Client: The target is Protein MIX23 from Neoptera: MATTSVQCGDFLEFQDLLKKMRLIDDKIIYMLNTTIPTESFKGQVDPTAQCKDLFQQIESEHAHRERAITKCLNVTKEKVMHMKKLKDNGDESTTLLKNLRKEQNKLRLLQSELNIEEVVRKRTVQVYYERCRGFYKPPHMDT

The starting nanobody, numbered sequentially like the target, is: QVQLVESGGGLVQPGRSLRLSCAASGYSISFFGLAWYRQAPGKQRELVASINLLGSTSYADSVKGRFTISRDNGKNTVYLQMNSLKPEDTAVYYCNVGSGSYWGQGTQVTVSS

Modelled complex:
Amino acid sequence: MATTSVQCGDFLEFQDLLKKMRLIDDKIIYMLNTTIPTESFKGQVDPTAQCKDLFQQIESEHAHRERAITKCLNVTKEKVMHMKKLKDNGDESTTLLKNLRKEQNKLRLLQSELNIEEVVRKRTVQVYYERCRGFYKPPHMDT
Amino acid sequence: QVQLVESGGGLVQPGRSLRLSCAASGYSISFFGLAWYRQAPGKQRELVASINLLGSTSYADSVKGRFTISRDNGKNTVYLQMNSLKPEDTAVYYCNVGSGSYWGQGTQVTVSS
């Protein structure tokens, strides 16, 4: 994680970073599907400890990604608001209008990344629940 | 029957380096996230560094750029390389496996001239 100082400048780089960060969910699902069903390799792993650890990782990694997307959304909203004020005050330059349209599109794509994040989280949590309900019930999860 | 044994602590001068090791027995660390915590006298235990299942690392602001956590699943061991040590790094360092499920007994690090 190297304390991901996530920059909101280049959206394609930001999007690639999110894709890499989301690989942890694939690994968690792999661990849930391979380690837990084998009775934790017959005493090599405590399934309660592993389920507790996996849930903590699901929650912390999702929270980290959600914070990064939200921070970038807020930066982008401020840029759009500023450029709209310049336009409303009579600035008709083609550069301003092009940049405004580009930032408005970035805003829409960032909202889409939040929706993707929720889909990823729901998928991971569903597998988690199916595999871990007999071993560990997280304090924040409804029965 | 699950044991975590820390080693590598000691007394060192400011600016020097130490490498902490935490060897696990009784189970494989490859299934868990790993972390190092520290506790200075009169203070609460704080997270220093963590490493997840994919090897991604996270660090407290006070140690970024100076400390490096790593894992060697083949040796069932987690490491903390501590460079450019400062007196404020003085603490008992604890190895943690499984988000609080398993703890070592700690190793003392003292940075003093």

Consultant: All structures and binding changes here are a model's predictions, not observations.

Client: The first round makes F31H, L54Y and S58T in the binder. Phe31 in CDR1 rests against target Met31, Thr35, Phe41 and Val45. In CDR2, Leu54 meets target Leu23, Ile24 and Lys27, while Ser58 has no lasting partner. Would this variant hurt the binder's grip?

Consultant: Yes, predicted binding weakens. His31 keeps only target Met31 and Thr35, Tyr54 only Ile24, and Thr58 finds nothing. Reduced nonpolar contact probably explains it.

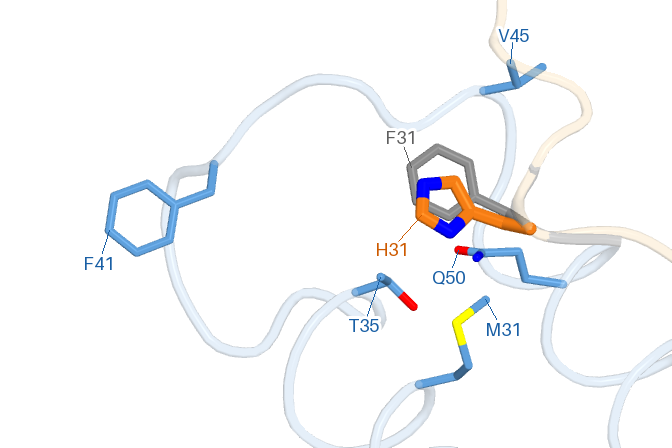
F31H near target Met31, Thr35, Phe41 and Val45, with the old side chain gray, the new one orange and target residues blue. Throughout, dashed lines are the polar contacts of just the one model drawn; a bond that most other predictions lack is treated as absent in the text.

Client: Next are G26D and F32N in CDR1. Gly26 grazes target Gly43 and Gln44; Phe32 lies against target Val45, Ala49, Gln50 and Asp53. What happens to affinity?

Consultant: Predicted affinity falls sharply, and the binder cannot be placed reliably. A small amide probably cannot fill the ring's space, though Asp26 may contribute.

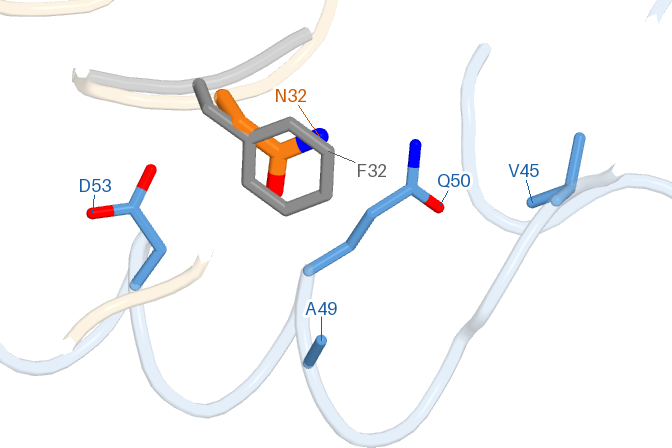
F32N with target Val45, Ala49, Gln50 and Asp53.

Client: Are F31L and T57W harmful or helpful? Phe31 covers the target's Met31 patch, and Thr57 in CDR2 skims its N-terminus.

Consultant: Very harmful, by prediction, with no dependable binding arrangement. Leucine may lack the ring's reach, or tryptophan may crowd the interface.

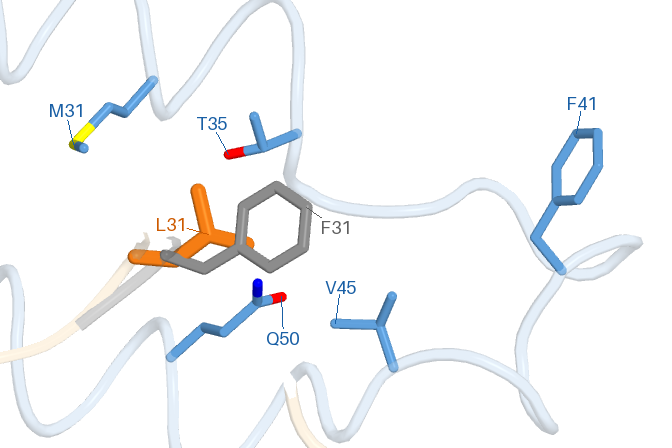
F31L with target Met31, Thr35, Phe41 and Val45.

Client: Ser56 only brushes target Met1, and Ser58 is unengaged. Do S56F and S58H cost us any binding?

Consultant: No, they gain predicted binding, and this becomes the parent sequence. Phe56 settles against target Lys20 and Met21, while His58 touches and hydrogen-bonds to target Glu61 and His64. Both larger side chains seem to reach helical surface the serines left unused.

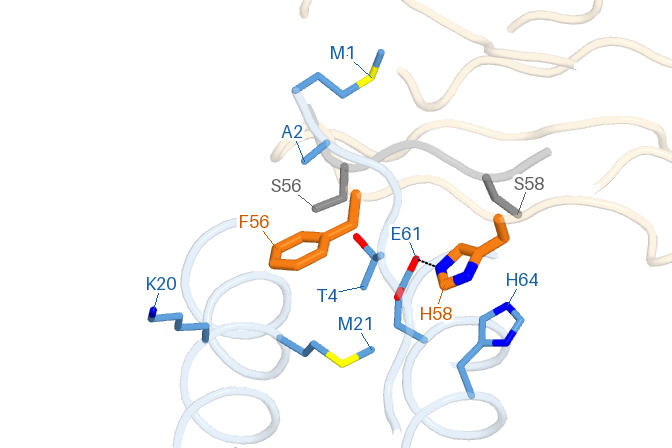
S56F and S58H with target Lys20, Met21, Glu61 and His64.

Client: Asn52 in CDR2 touches target Ile24 and hydrogen-bonds to Glu61, and His58 bonds to target Glu61 and His64. Do N52G and H58T favour binding or disfavour it?

Consultant: They strongly disfavour it in the model. Gly52 just grazes target Gln57, Thr58 has no stable partner, and Phe56 loses target Lys20. Ser99 gains a bond to target Gln56, but that probably cannot offset abandoning Glu61.

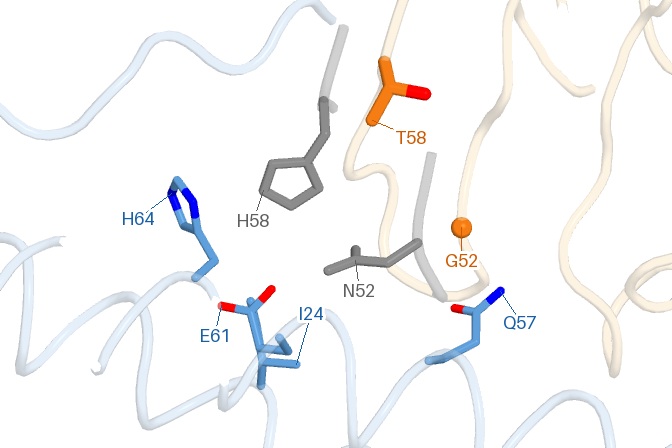
H58T and N52G with target Ile24, Gln57, Glu61 and His64.

Client: Do G33I, L54R and F56N leave binding unchanged? Gly33's backbone bonds to target Asp53, Leu54 covers the target's Ile24 patch, and Phe56 meets target Lys20 and Met21.

Consultant: No, predicted binding drops steeply, with no trustworthy placement. Arg54 may be repelled by target Lys27, Asn56 gives up nonpolar surface, and branched Ile33 may fit poorly.

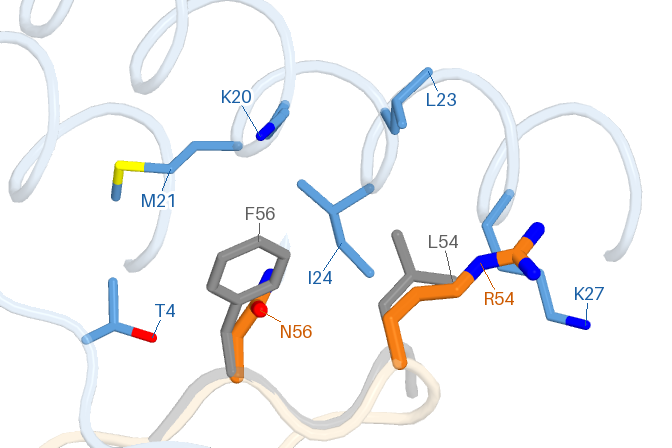
L54R and F56N laid onto the parent sequence's pose, with target Lys20, Met21, Leu23, Ile24 and Lys27.

Client: Asn52 and His58 both bond to target Glu61. Would N52D with H58K hurt the grip?

Consultant: Yes, severely in the prediction, and the docking is uncertain. Aspartate replaces a hydrogen-bond donor with a negative charge beside glutamate. Lysine could complement that glutamate, but it does not rescue the pair.

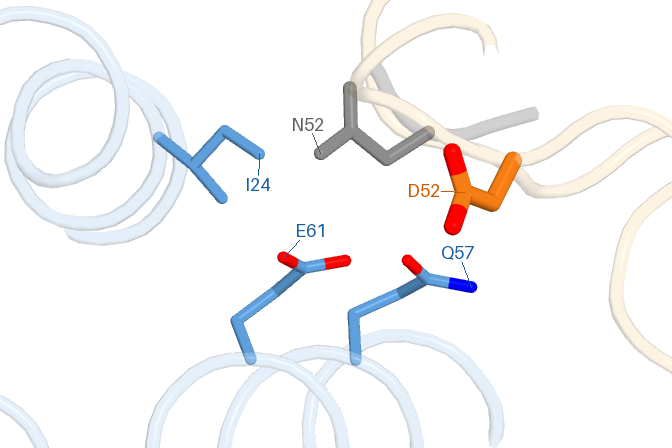
N52D with target Ile24, Gln57 and Glu61.

Client: What do F31L, N52L and G98Y do to affinity? Phe31 now meets target Met31, Thr35, Glu39 and Val45, with a backbone bond to Gln50. Asn52 bonds to target Glu61, and Gly98 in CDR3 skims target Ala49 and Asp53.

Consultant: They greatly reduce predicted affinity, leaving no reliable complex. Leu52's side chain cannot hydrogen-bond, Leu31 lacks the ring, and Tyr98 may be too bulky; any could be responsible.

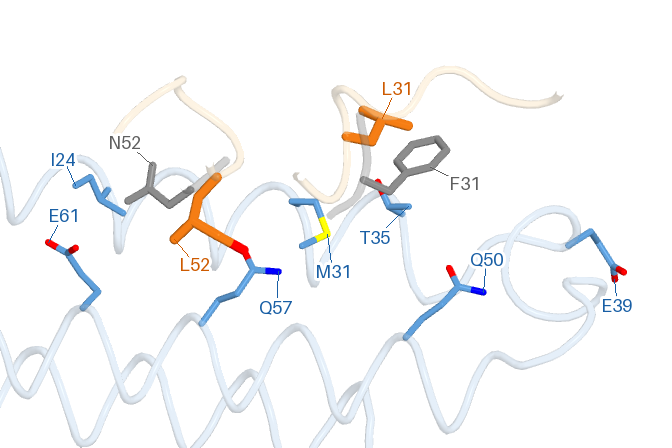
F31L and N52L with target Ile24, Met31, Thr35, Glu39 and Glu61.

Client: Are N52S and Y102G harmful or helpful? Asn52 contacts target Ile24 and Glu61, and Tyr102 in CDR3 leans on target Ala49.

Consultant: Very harmful, apparently: the model finds no convincing fit. Serine may be too short to reach Glu61, and glycine may loosen CDR3.

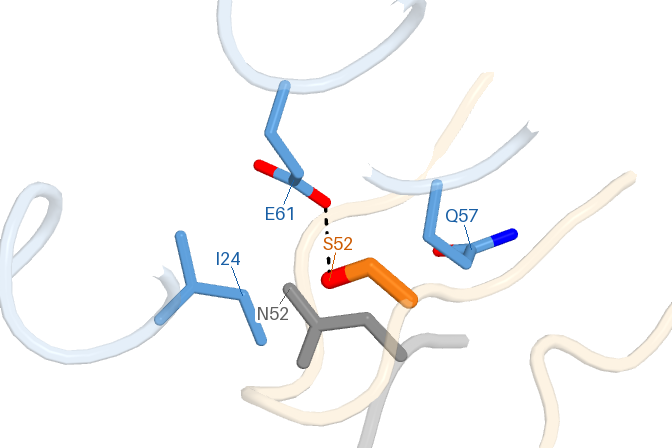
N52S with target Ile24, Gln57 and Glu61.

Client: Leu53 touches target Lys27 and Gln57, bonding to the latter through its backbone. Phe56 meets target Lys20 and Met21, and Gly98 lies near target Asp53. Do L53I, F56Y and G98D cost us anything?

Consultant: Yes, much predicted binding is lost, and the placement is doubtful. Asp98 could repel target Asp53, although the conservative CDR2 mutations cannot be cleared.

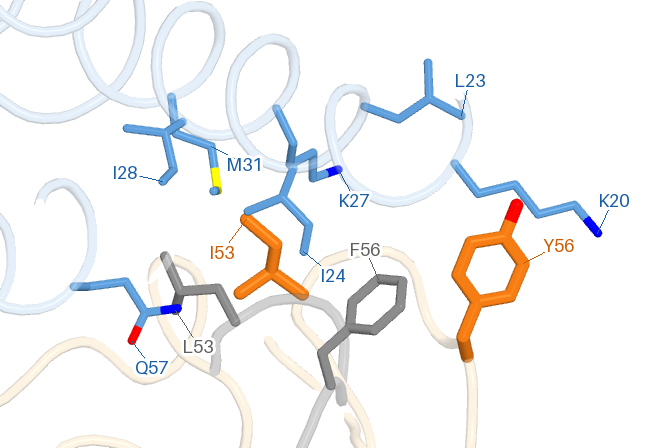
L53I and F56Y with target Lys20, Ile24, Lys27 and Gln57.

Client: Phe32 spans target Val45, Ala49, Gln50 and Asp53, while Gly100 brushes target Lys52. Do F32Y and G100L favour binding?

Consultant: They heavily disfavour predicted binding. Tyr32 loses target Val45 and Ala49, and Leu100 merely grazes target Gln56. Leu53's bond to target Gln57 and Ser101's contact with target Ala49 also go. The added hydroxyl may push the ring off its nonpolar seat.

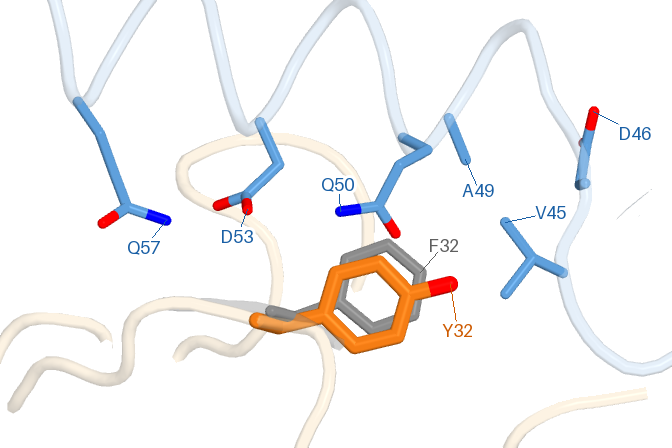
F32Y with target Val45, Ala49, Gln50 and Asp53.

Client: Do F31Y, G33Q and L54V leave binding unchanged? Phe31 and Leu54 cover the target's Met31 and Ile24 patches, and Gly33's backbone bonds to target Asp53.

Consultant: No, predicted binding goes up, giving a new parent sequence. Gln33 keeps the backbone bond, hydrogen-bonds to target Gln56 and touches Gln57. Tyr31 preserves the packing but loses the backbone bond to target Gln50. Val54 keeps target Ile24 and Lys27, while His58's bond to target His64 and Ser101's contact with target Ala49 disappear. Glutamine's added reach is a plausible cause, though it isn't tested alone.

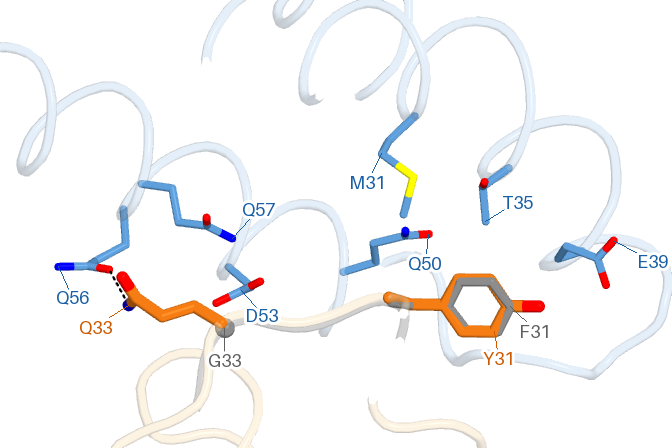
F31Y and G33Q with target Met31, Thr35, Glu39, Asp53, Gln56 and Gln57.

Client: Would F32Q, G55S and Y102L hurt the grip? Phe32 and Tyr102 share target Ala49, and Gly55 skims target Met1.

Consultant: Yes, predicted binding weakens greatly and the binder shifts. Gln32 keeps only target Gln50 and Asp53; Ser55 and Leu102 have no regular partners. Tyr31, Asn52 and Leu53 lose target Val45, Ile24 and Lys27 respectively, suggesting that Phe32 helps position both loops.

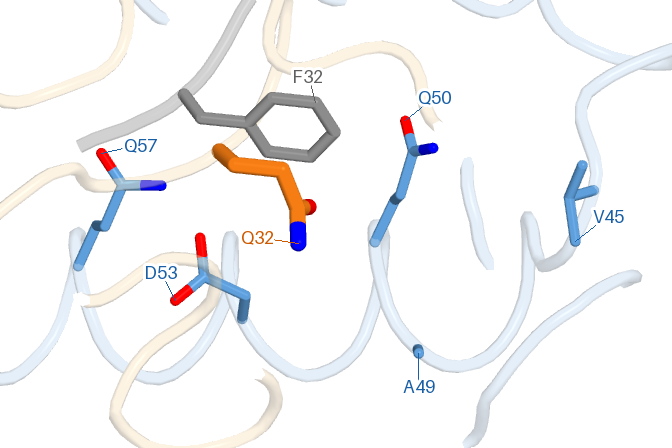
F32Q with target Val45, Ala49, Gln50 and Asp53.

Client: What do Y27S, Y31F and S99E do to affinity? Tyr27 brushes target Gln44, Tyr31 covers the target's Met31 patch, and Ser99 in CDR3 hydrogen-bonds to target Asp53 and Gln56.

Consultant: They reduce predicted affinity. Ser27 bonds to target Gln44's backbone. Phe31 gains backbone bonds to target Gln50 and Gln57 but rests only on Met31. Glu99 just touches target Gln56. Since Phe31 serves in earlier parent sequences, I suspect the lost bonds at 99 and the new acid near target Asp53.

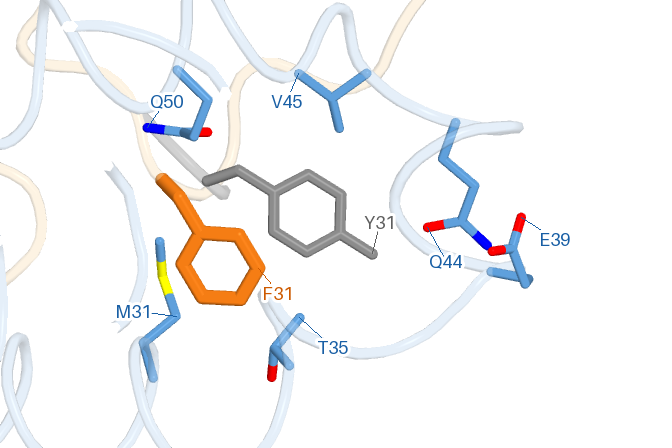
Y31F with target Met31, Thr35, Glu39 and Val45.

Client: Tyr27 grazes target Gln44, Thr57 grazes target Ala2 and Thr4, and Tyr59 has no consistent partner. Are Y27F, T57G and Y59H harmful or helpful?

Consultant: Helpful, according to the prediction, so this becomes the parent sequence. Phe27 still only brushes target Gln44, Gly57 and His59 make no lasting contact, and Tyr102 loosens from target Ala49. The contacts don't explain this gain.

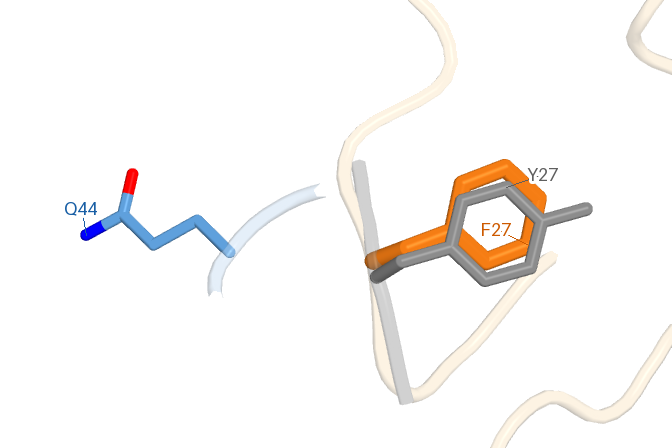
Y27F with target Gln44.

Client: Do F32N, F56Q and Y102N cost us binding? Phe32 occupies the target's Val45 and Ala49 patch, Phe56 meets target Leu17, Lys20 and Met21, and Tyr102 skims target Asp46 and Ala49.

Consultant: Yes, the predicted loss is large, and the binder moves. Asn32 bonds to target Asp53, Gln56 to target Lys20's backbone, and Asn102 finds nothing. Tyr31 loses target Val45, and Ser99 its bonds to target Asp53. The new hydrogen bonds seem poor substitutes for aromatic packing.

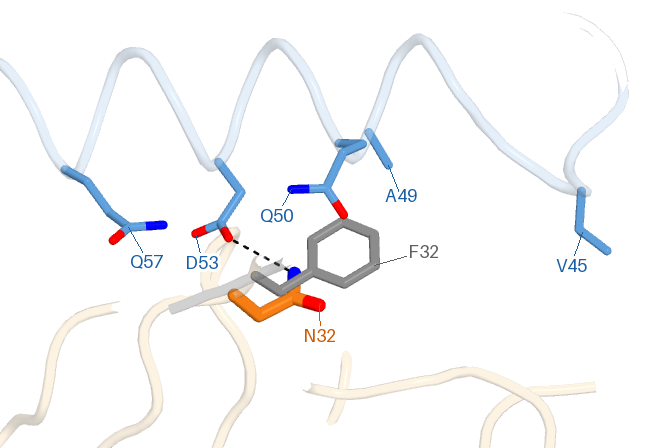
F32N with target Val45, Ala49, Gln50 and Asp53.

Client: Do F32L, N52S and V54P favour binding? Phe32 lies on the target's Ala49 patch, Asn52 bonds to target Glu61, and Val54 touches target Leu23, Ile24 and Lys27.

Consultant: They strongly disfavour predicted binding, leaving no credible arrangement. Leucine and serine may fall short of their partners, and proline may distort CDR2.

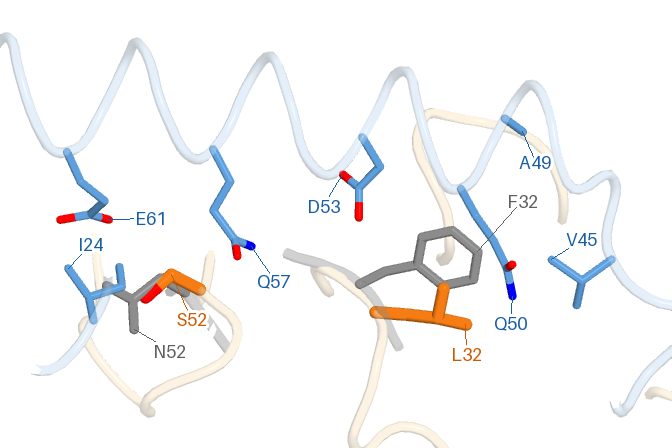
F32L and N52S with target Ile24, Val45, Ala49, Asp53 and Glu61.

Client: Which design comes out best?

Consultant: The parent sequence carrying Y27F, F31Y, G33Q, L54V, S56F, T57G, S58H and Y59H. It is predicted to bind far better than the start, with a confidently modelled interface: QVQLVESGGGLVQPGRSLRLSCAASGFSISYFQLAWYRQAPGKQRELVASINLVGFGHHADSVKGRFTISRDNGKNTVYLQMNSLKPEDTAVYYCNVGSGSYWGQGTQVTVSS

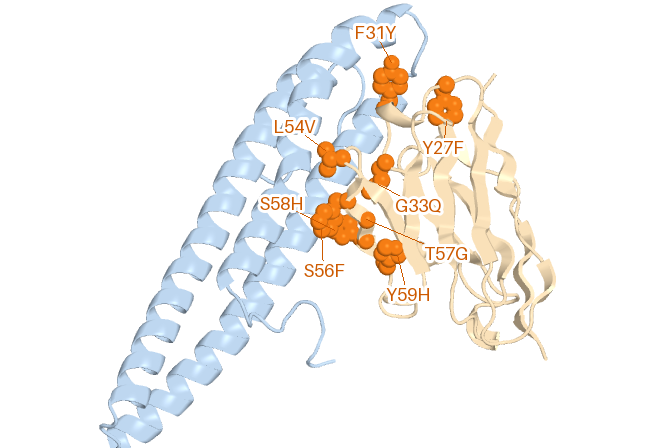
The final complex, with the target pale blue, the binder pale orange and side chains that differ from the start as orange spheres.

Client: What does this target want from a binder?

Consultant: The predictions favour tyrosine or phenylalanine at binder position 31, against target Met31 and Thr35, and phenylalanine at 32, against target Val45 and Ala49. Nonpolar Leu53, Val54 and Phe56 cover the target helix from Leu17 to Lys27. The opposite, polar face of the site favours neutral hydrogen-bonding groups: Gln33 and Ser99 for target Asp53 and Gln56, and Asn52 and His58 for target Glu61.

They disfavour acids near target Asp53 or Glu61, polar replacements for Phe56, and bulky residues at 54. Every variant replacing Phe32, Asn52 or Gly98 fares far worse in the model, so those look best left alone. Because mutations always come in groups, each single-position preference remains an inference.